The site examined here, on the GSKIP domain-containing protein, set a mixed chemical problem. Its helices present a greasy strip, with Trp98, Leu102, Val103 and Leu106 on one helix and Leu109 just beyond it, while charged and polar residues (Glu21, Glu81, Glu84, His99, Lys105, Ser107) lie around the strip. A binder must cover the nonpolar surface and still satisfy the polar groups at its border.

Target sequence: MAIVPPPIPTFAEDTNQLSQEYGSFLHRVTVDDSDANRLYIKTKENVTLTVEFSSKGWKVCKVEPDDAPLQVKALENEIYEMPEGFLMAASDEFKRLWHESLVMKLSNLTRFGSDDGEEENKALHTCI

The binder was a nanobody, a single antibody domain, numbered here sequentially along the chain and not by an antibody scheme.

Starting binder sequence: EVQLVESGGGLVQPGGSLRLSCAASDYLSNFLIVGWYRQAPGKGREFVAAISRDGFTDYADSVKGRFTISRDNSKNTVYLQMNSLRAEDTAVYYCAAISRSDMDAVYWGQGTQVTVSS

Predicted starting complex, target first:
């Protein structure tokens, strides 16, 4: 009797990718024990965002503590296409570190002395 | 296909000014960051300045206070205003960008020559 494998969770890879791409700019990223599409993100300012990923994007479900800055509390129930949208709005440290990482990424991909075979180094394969 | 085209290079005397332009073939809002790099003869390519989509700017120490990066979204153009130019600023200047749609790739312009000479 052939066992049909269960469907691959649609959004587990997207939630894991958030931790991999943005985790170093945050205090902590935790996936909910019972819902793999629900995350708890603690900013370096110690604000906790409860977020959910779906086909509609990233929803900010809750901001804690209740006395977090008003501008951060205003994110509740907003939906974002990409995580950096709500993370930059919620955390000045994230905003600063994210921009610094983009400058470093640009510099590393543009460093002279990488493979200079331009026809072999398509945009996706470019290194320093 | 994304294209970046630099312009505004030329010959200028020490202490002079130039404004470089980097025109994009796509909306600037599609780029996470646009930067300027320069390469002098016999040297490696060095970072000059960058501006993110949200307006955050960064500068190399060697140009801070003399160069200003800015953007005009209506013209899809990033500018580098270069004041108080010195002989060591002589280089080919390249703009480069990371697109939001392909974050592992860098798009480059062709470069524009800046020569600071008496």
């Amino acid at each position: 009797m052939a066992i049909v494998p269960p469907p691959i969770p649609t959004f587990a890879e997207d939630t894991n990718q958030l931790s991999q791409e943005y985790g170093s700019f945050l205090h902590r990223v935790t996936v909910d024990d019972s819902d793999a599409n629900r995350l708890y993100i603690k900013t370096k300012e110690n604000v906790t965002l409860t977020v959910e990923f779906s086909s509609k994007g990233w929803k900010v479900c809750k901001v804690e503590p209740d006395d977090a800055p008003l501008q951060v509390k205003a994110l509740e129930n907003e939906i974002y296409e990409m995580p950096e949208g709500f993370l930059m709005a919620a955390s000045d440290e994230f905003k600063r570190l994210w921009h610094e990482s983009l400058v470093m990424k640009l510099s590393n991909l543009t460093r002279f002395g990488s493979d200079d075979g331009e026809e072999e180094n398509k945009a996706l394969h470019t290194c320093i | 296909e994304v294209q970046l085209v630099e312009s505004g290079g030329g010959l200028v005397q020490p202490g002079g000014s130039l404004r470089l332009s980097c025109a994009a073939s796509d909306y600037l809002s599609n780029f996470l960051i646009v930067g300027w790099y320069r390469q002098a003869p016999g040297k490696g390519r060095e970072f000059v300045a960058a501006i993110s989509r949200d307006g955050f700017t960064d500068y190399a120490d060697s140009v801070k206070g003399r160069f200003t990066i800015s953007r005009d979204n209506s013209k899809n153009t990033v500018y580098l205003q270069m004041n108080s130019l010195r002989a060591e600023d002589t280089a080919v200047y390249y703009c480069a960008a990371i697109s939001r749609s392909d974050m592992d790739a860098v798009y480059w312009g062709q470069g524009t020559q800046v020569t600071v000479s008496s």

In the starting model, the binder's Leu32 and Ile33 (CDR1) covered the strip, along with Ile98 and Val106 (CDR3). Framework Tyr37 hydrogen-bonded to target Ser107, CDR2 Ser52 to His99, and CDR3 Asp104 formed a salt bridge with Lys105. Nothing described here was made or tested in a laboratory: the structures are computed, and every effect on binding is a prediction. Each trial was judged against the reference, the best design up to that point.

## Trial 1: Ile33 to Pro, Met103 to Leu, Ala105 to Pro

With Ile33 to Pro, Met103 to Leu and Ala105 to Pro applied to the binder, binding was predicted to go down. In the reference, Ile33 lay against target Leu102, Val103 and Leu106, and Met103 against Trp98; Ala105 had no lasting contact. The model gave no trustworthy placement for the variant, so its contacts cannot explain the loss. Proline's rigidity may have disturbed the loops, but the substitutions were not separated. The starting design remained the reference.

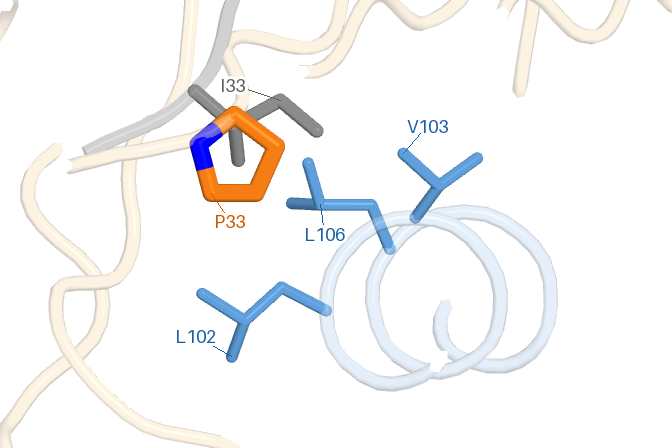
Close-up of Ile33 to Pro, with the old side chain in gray, the new one in orange, and target residues Leu102, Val103 and Leu106 in blue. Only one of the repeated predictions is pictured each time, with dashes for its possible hydrogen bonds; the description keeps to bonds found in a majority of the models.

## Trial 2: Ser52 to Phe, Met103 to Gln

Binding to the target was examined for the variant with Ser52 to Phe and Met103 to Gln, and the predicted result was a gain over the reference. In CDR2, Ser52 had touched and hydrogen-bonded to His99; Phe52 packed against His99, Leu102 and Val103. In CDR3, Met103 gave up its packing on Trp98, and the backbone of Gln103 hydrogen-bonded to Lys105. The pose shifted, and Asp54 gained a hydrogen bond to His99. A larger, nonpolar residue at 52 plausibly suited the greasy strip, though the pair was tested only together. Both substitutions were carried forward.

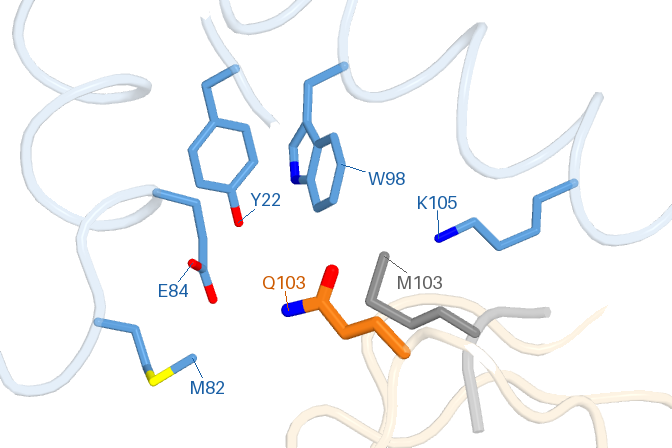
Close-up of Met103 to Gln, with target residues Tyr22, Met82, Glu84, Trp98 and Lys105.

## Trial 3: Leu32 to Phe, Ala105 to Arg, Val106 to Gly

Leu32 to Phe, Ala105 to Arg and Val106 to Gly were set against the reference, and the predicted advantage in binding went to the variant. Leu32 in CDR1 had packed on Trp98 and Leu102; Phe32 kept both and added Glu84. In CDR3, residue 105 had no lasting target contact before or after, while Gly106 only grazed Leu109 where Val106 had packed on Leu106. Ile98 gained Leu109, and the Gln103 backbone hydrogen bond disappeared as the pose shifted. The broader aromatic surface of Phe32 may have helped, but no single substitution can be credited. All three entered the reference.

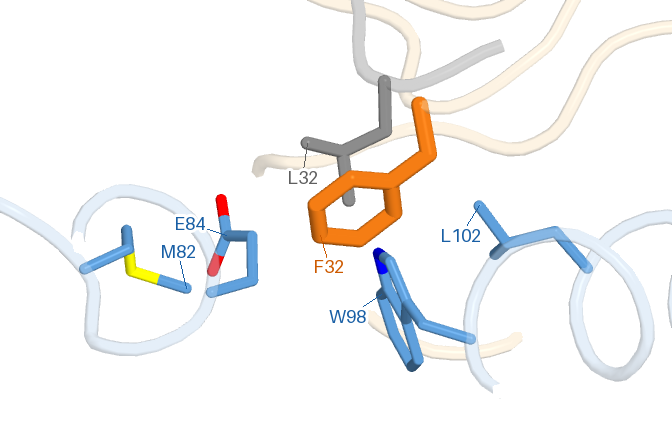
Close-up of Leu32 to Phe, with target residues Met82, Glu84, Trp98 and Leu102.

## Trial 4: Phe52 to Asn, Gln103 to Glu, Asp104 to Gln

In the variant with Phe52 to Asn, Gln103 to Glu and Asp104 to Gln, the interaction with the target was predicted to be greatly weakened. Phe52 had covered His99, Leu102 and Val103; Asn52 merely brushed His99. Glu103 lost the faint contact that Gln103 had made with Gln17 and Glu21. Gln104 replaced the Asp104 salt bridge to Lys105 with hydrogen bonds to Glu21 and Lys105, and Asp54 lost its hydrogen bond to His99. The likeliest reading is a combined loss of nonpolar cover and of charge pairing, in unknown proportions. The reference was unchanged.

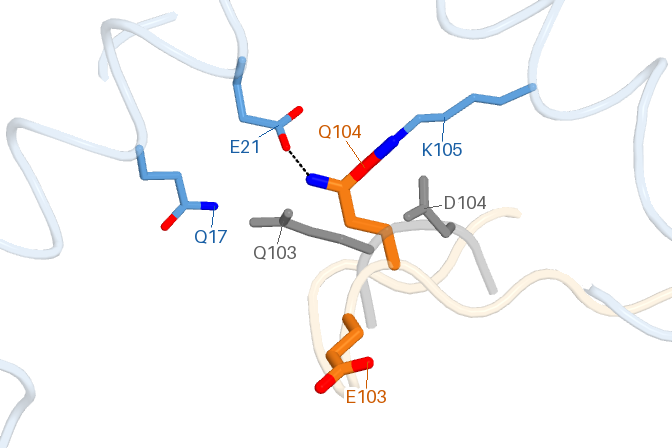
Close-up of Asp104 to Gln and Gln103 to Glu, with target residues Gln17, Glu21 and Lys105.

## Trial 5: Gly35 to Thr, Asp58 to Asn, Arg105 to Phe

With Gly35 to Thr, Asp58 to Asn and Arg105 to Phe applied together, binding was predicted to go down. Residue 35, at the end of CDR1, grazed Leu106 both before and after. Asp58 in CDR2 had touched Val103 lightly, and Asn58 made no lasting contact. Phe105 found a new partner in His125, but the pose moved, and Ile33 lost Leu106 while Tyr37 lost its packing on Ser107. The new aromatic contact evidently did not make up for what was lost nearer the centre. The reference was kept.

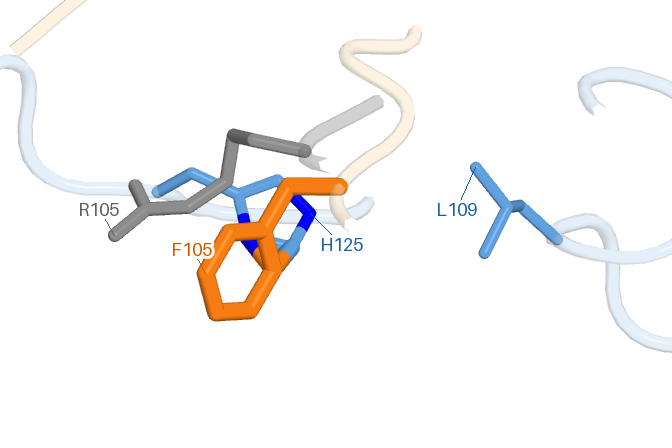
Close-up of Arg105 to Phe, the old binder laid onto the new pose, with target residues Leu109 and His125.

## Trial 6: Ile33 to Thr

Binding to the target was examined for the Ile33 to Thr variant, and the predicted result was a large loss relative to the reference. Ile33 had packed on Leu102, Val103 and Leu106; Thr33 kept only Leu102. The pose shifted, and Ile98 lost its contact with Leu109. Because this substitution stood alone, the loss can be assigned to position 33, where threonine's polar hydroxyl probably suited the leucine-rich surface poorly. Ile33 stayed in the reference.

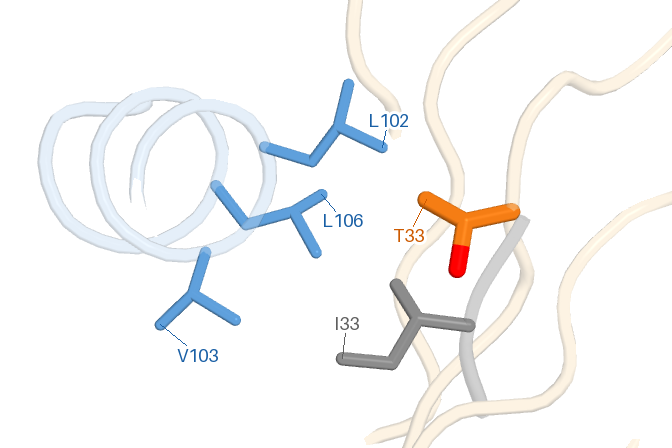
Close-up of Ile33 to Thr, with target residues Leu102, Val103 and Leu106.

## Trial 7: Ile33 to Val, Ile98 to Lys, Arg100 to His

Ile33 to Val, Ile98 to Lys and Arg100 to His were compared with the reference, and the predicted advantage in binding lay with the reference. Val33 kept Leu102 and Leu106 but lost Val103. In CDR3, Lys98 retained only Lys105 of the contacts Ile98 had made with Lys105, Leu106 and Leu109, and His100 gave up the Arg100 salt bridge with Glu81 for a faint touch on Met82. Placing lysine against Lys105 sets like charges together, a probable penalty, although the three changes cannot be separated. None was adopted.

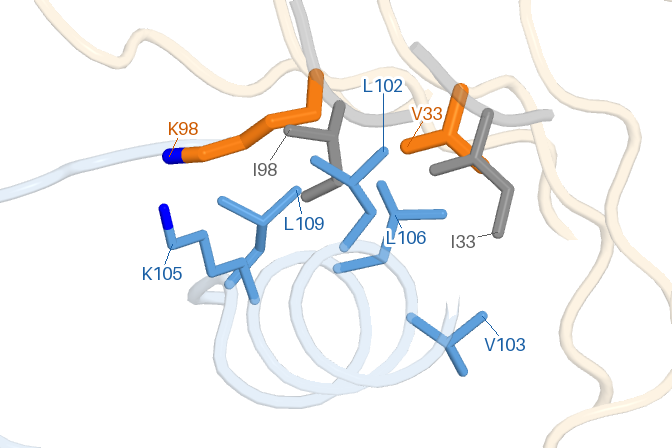
Close-up of Ile98 to Lys and Ile33 to Val, with target residues Leu102, Val103, Lys105, Leu106 and Leu109.

## Trial 8: Ala97 to Tyr, Ile98 to Leu

In the variant with Ala97 to Tyr and Ile98 to Leu, the interaction with the target was predicted to be preserved, at about the reference level. Both residues lie in CDR3. Tyr97 touched Leu106 and Leu109 as lightly as Ala97 had. Leu98 kept the Ile98 contacts with Lys105, Leu106 and Leu109 and added Leu102, while Gln103 gained a hydrogen bond to Lys105 in a shifted pose. Isoleucine and leucine are similar in size and greasiness, which may be why the exchange cost little. The reference did not change.

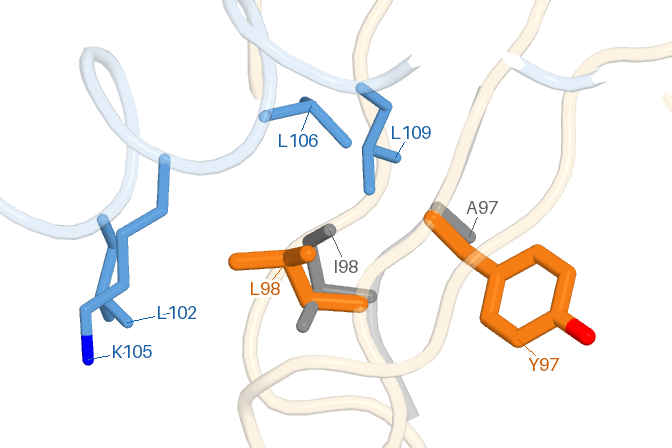
Close-up of Ile98 to Leu and Ala97 to Tyr, with target residues Leu102, Lys105, Leu106 and Leu109.

## Trial 9: Phe56 to Tyr

With Phe56 to Tyr applied to the binder, binding was predicted to stay essentially flat. Phe56 in CDR2 had packed on His99, and Tyr56 did the same, despite a shift in the pose. The aromatic ring was retained, and the added hydroxyl gained no recorded partner, which fits the even result. Phe56 remained in the reference.

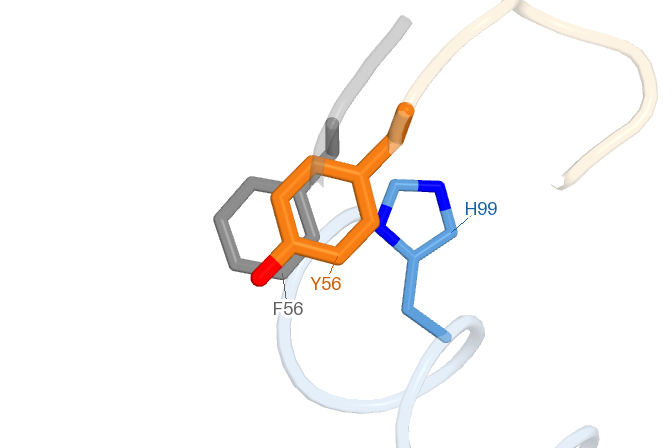
Close-up of Phe56 to Tyr, with target residue His99.

## Trial 10: Gly35 to Lys, Phe56 to Ile

Binding to the target was examined for the variant with Gly35 to Lys and Phe56 to Ile, and the predicted result was a large loss relative to the reference. Gly35 had grazed Leu106, and Phe56 had packed on His99. No reliable pose was obtained for the variant, so its contacts offer no explanation. A long, charged lysine beside Leu106 is a plausible cause, but the Ile56 contribution was not isolated. The reference stood.

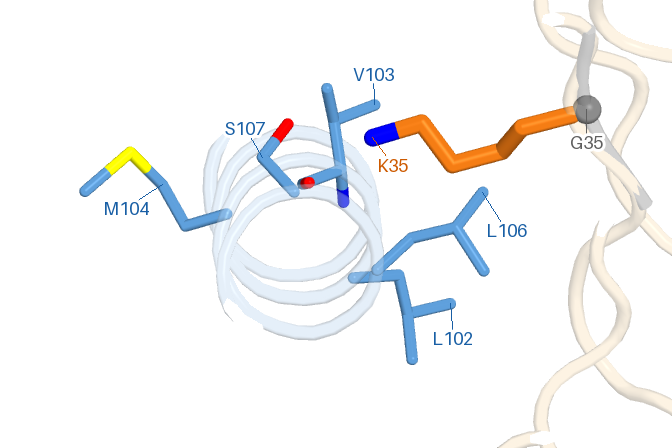
Close-up of Gly35 to Lys, the variant laid onto the earlier design's pose, with target residues Leu102, Val103, Met104, Leu106 and Ser107.

## Trial 11: Ile98 to Ala

Ile98 to Ala was set against the reference, and the predicted advantage in binding stayed with the reference. Ile98 had packed on Lys105, Leu106 and Leu109; Ala98 reached only Lys105, in a shifted pose. Alanine's small side chain probably left the two leucines poorly covered. With no other substitution present, the loss belongs to this position, and Ile98 was retained.

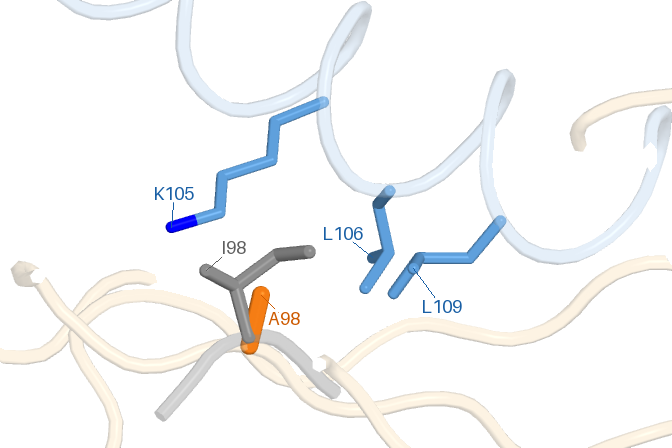
Close-up of Ile98 to Ala, the old binder laid onto the new pose, with target residues Lys105, Leu106 and Leu109.

## Trial 12: Ile33 to Leu, Asp54 to Tyr

In the variant with Ile33 to Leu and Asp54 to Tyr, the interaction with the target was predicted to be greatly weakened. Ile33 had covered Leu102, Val103 and Leu106, while Asp54 in CDR2 had packed on Met88 and hydrogen-bonded to His99. The variant's pose was too uncertain to show what replaced these contacts. Removing the negative charge at 54 may have mattered, but the pair leaves this unresolved. Neither substitution was kept.

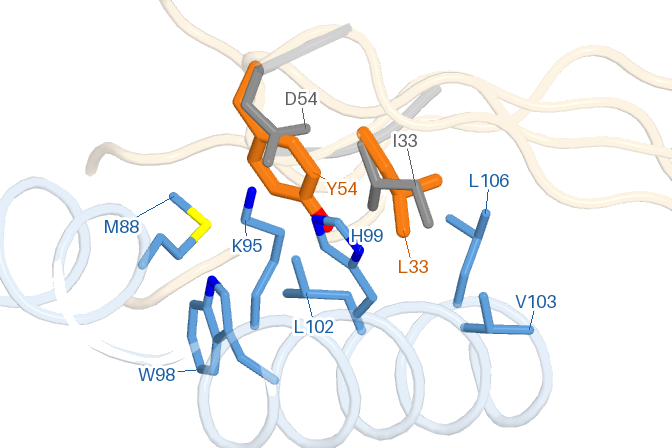
Close-up of Asp54 to Tyr and Ile33 to Leu, the variant laid onto the earlier design's pose, with target residues Met88, Lys95, Trp98, His99, Leu102, Val103 and Leu106.

## Trial 13: Asp54 to His

With Asp54 to His applied alone, binding was predicted to go down sharply. Asp54 had packed on Met88 and hydrogen-bonded to His99; again, no dependable pose showed what His54 did instead. Histidine lacks aspartate's negative charge, a likely handicap beside His99, though the contacts cannot confirm it. Asp54 was retained.

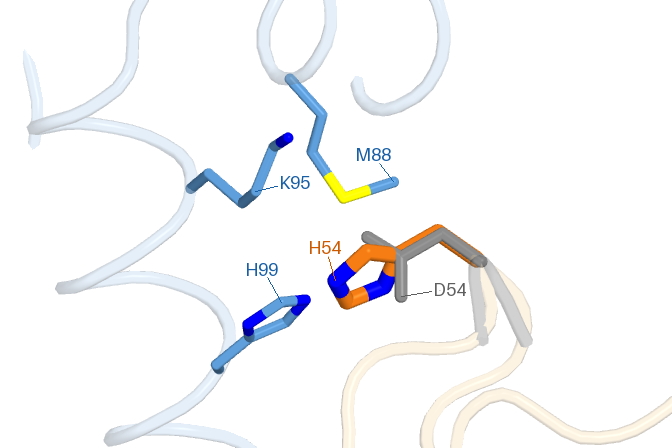
Close-up of Asp54 to His, the variant laid onto the earlier design's pose, with target residues Met88, Lys95 and His99.

## Trial 14: Arg53 to Ile

Binding to the target was examined for the Arg53 to Ile variant, and the predicted result was a gain over the reference. Arg53 in CDR2 had no lasting target contact; Ile53 lightly touched Met88 and Trp98. The pose shifted, and Arg100 gained packing on Met82. A nonpolar side chain probably suited this neighbourhood better than a charged one without a partner. Ile53 joined the reference.

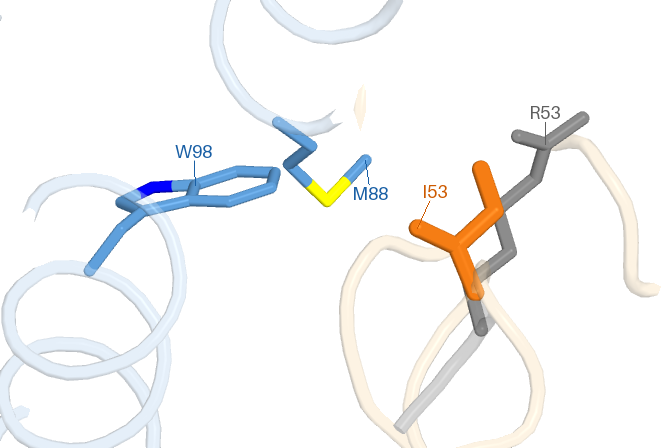
Close-up of Arg53 to Ile, with target residues Met88 and Trp98.

## Trial 15: Phe56 to Gly

Phe56 to Gly was compared with the reference, and the predicted advantage in binding went to the variant. Phe56 had packed on His99, whereas Gly56 barely reached it. Elsewhere, Ala96 in CDR3 gained packing on Leu106. The contacts do not clearly account for a gain made by removing a ring; perhaps the smaller residue let the interface settle more closely. Gly56 was carried forward.

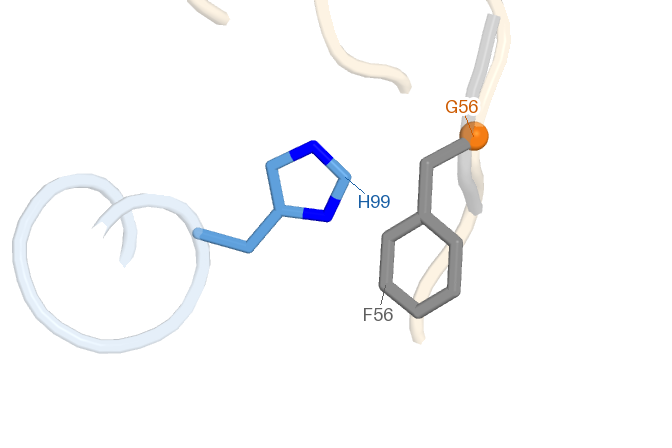
Close-up of Phe56 to Gly, the old binder laid onto the new pose, with target residue His99.

## Trial 16: Asp54 to Asn, Tyr59 to Ser

In the variant with Asp54 to Asn and Tyr59 to Ser, the interaction with the target was predicted to be weakened. Asn54 still packed on Met88 but lost the Asp54 hydrogen bond to His99. Residue 59, also in CDR2, had no steady target contact in either form. Tyr37 gained a hydrogen bond to the backbone of Val103, without evident compensation. Loss of aspartate's charge is a reasonable explanation, although Ser59 cannot be excluded. The reference was unchanged.

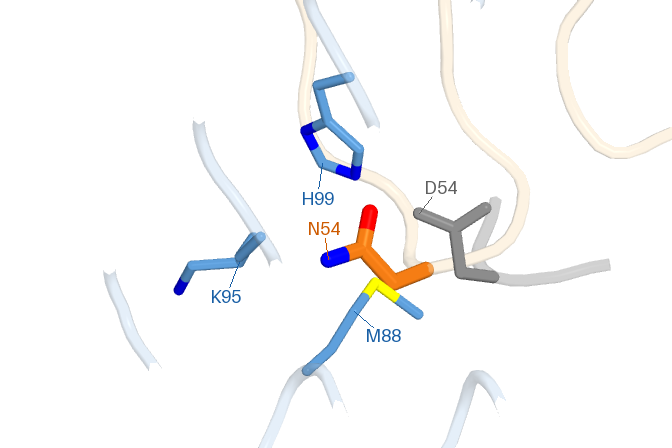
Close-up of Asp54 to Asn, with target residues Met88, Lys95 and His99.

## Trial 17: Ile33 to Phe, Gly35 to Met, Gly106 to Trp

With Ile33 to Phe, Gly35 to Met and Gly106 to Trp applied together, binding was predicted to go down sharply. Ile33 had packed on Leu102, Val103 and Leu106, while Gly35 and Gly106 had only grazed Leu106 and Leu109 respectively. The variant's pose could not be trusted, so the contacts do not explain the result. Three larger side chains may simply have been too bulky for a close fit. All were set aside.

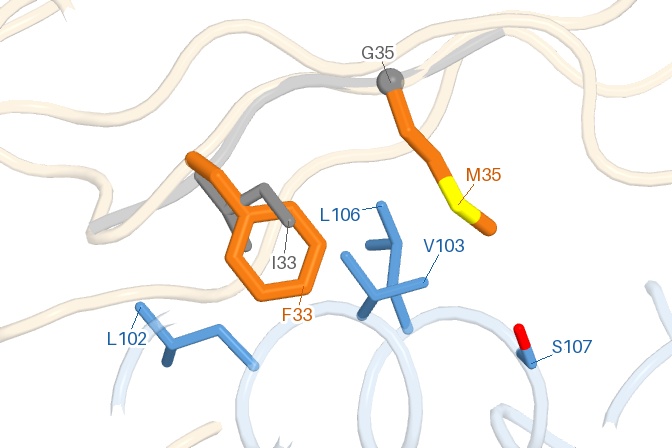
Close-up of Ile33 to Phe and Gly35 to Met, the variant laid onto the earlier design's pose, with target residues Leu102, Val103, Leu106 and Ser107.

## Trial 18: Ile33 to Met

Binding to the target was examined for the Ile33 to Met variant, and the predicted result was parity with the reference. Met33 kept the Ile33 contacts with Leu102, Val103 and Leu106. In the shifted pose, Tyr37 exchanged its hydrogen bonds to Ser107 for one to the backbone of Val103, while Ile98 gained Leu102 and Trp108 gained Leu106. Methionine is also nonpolar and of useful length, which probably explains the tolerance. Ile33 stayed in place.

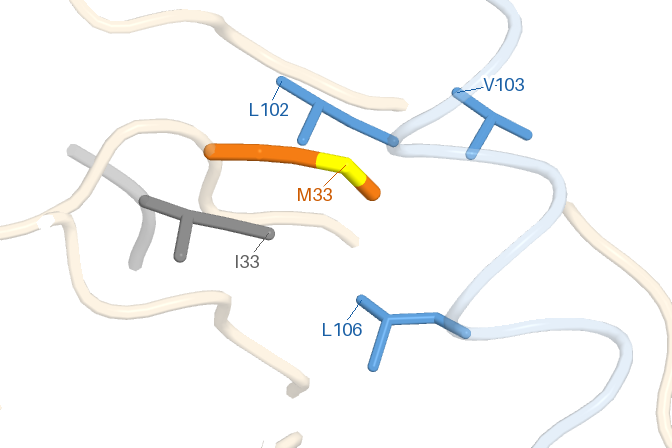
Close-up of Ile33 to Met, with target residues Leu102, Val103 and Leu106.

## The final design and what the site favored

The best design overall was therefore the reference set in Trial 15, predicted to bind far better than the starting design.

Final binder sequence: EVQLVESGGGLVQPGGSLRLSCAASDYLSNFFIVGWYRQAPGKGREFVAAIFIDGGTDYADSVKGRFTISRDNSKNTVYLQMNSLRAEDTAVYYCAAISRSDQDRGYWGQGTQVTVSS

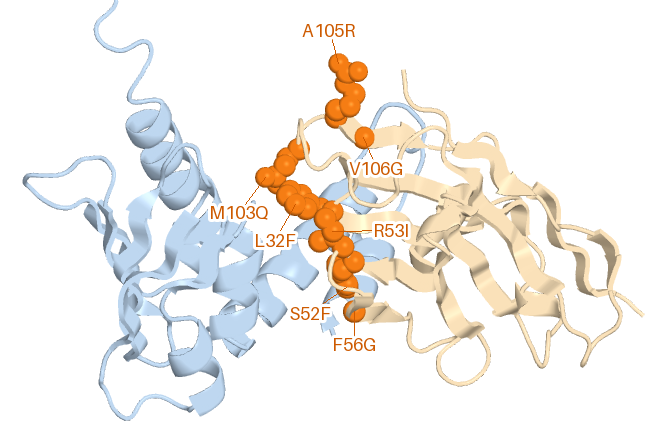
The whole final complex, with the target in pale blue, the binder in pale orange, and the side chains that differ from the start as orange spheres.

The predictions favored a binder with a nonpolar core and a few well-placed polar contacts. Position 33 called for a sizeable nonpolar side chain against Leu102, Val103 and Leu106: isoleucine and methionine served equally, and threonine alone was costly. Position 98 likewise needed greasy bulk over Leu106 and Leu109; alanine fell short, while leucine was tolerated alongside Tyr97. Phenylalanine at 32 and 52 fitted the strip around Trp98, Leu102 and Val103, although each arrived with other changes.

In CDR2, Asp54 was best left alone. Histidine there was strongly unfavorable, and asparagine and tyrosine appeared only in losing combinations. Isoleucine was preferred to arginine at 53, and glycine to phenylalanine at 56, where tyrosine brought no gain. Tyr37 and Arg100 supplied polar contacts to Ser107 and Glu81 that seem worth keeping, though Tyr37 was never varied and Arg100 only in company.

The predictions advised against polar replacements in the greasy centre, and against adding lysine at 98 or enlarging Gly35, with the caution that these last two were never tested alone.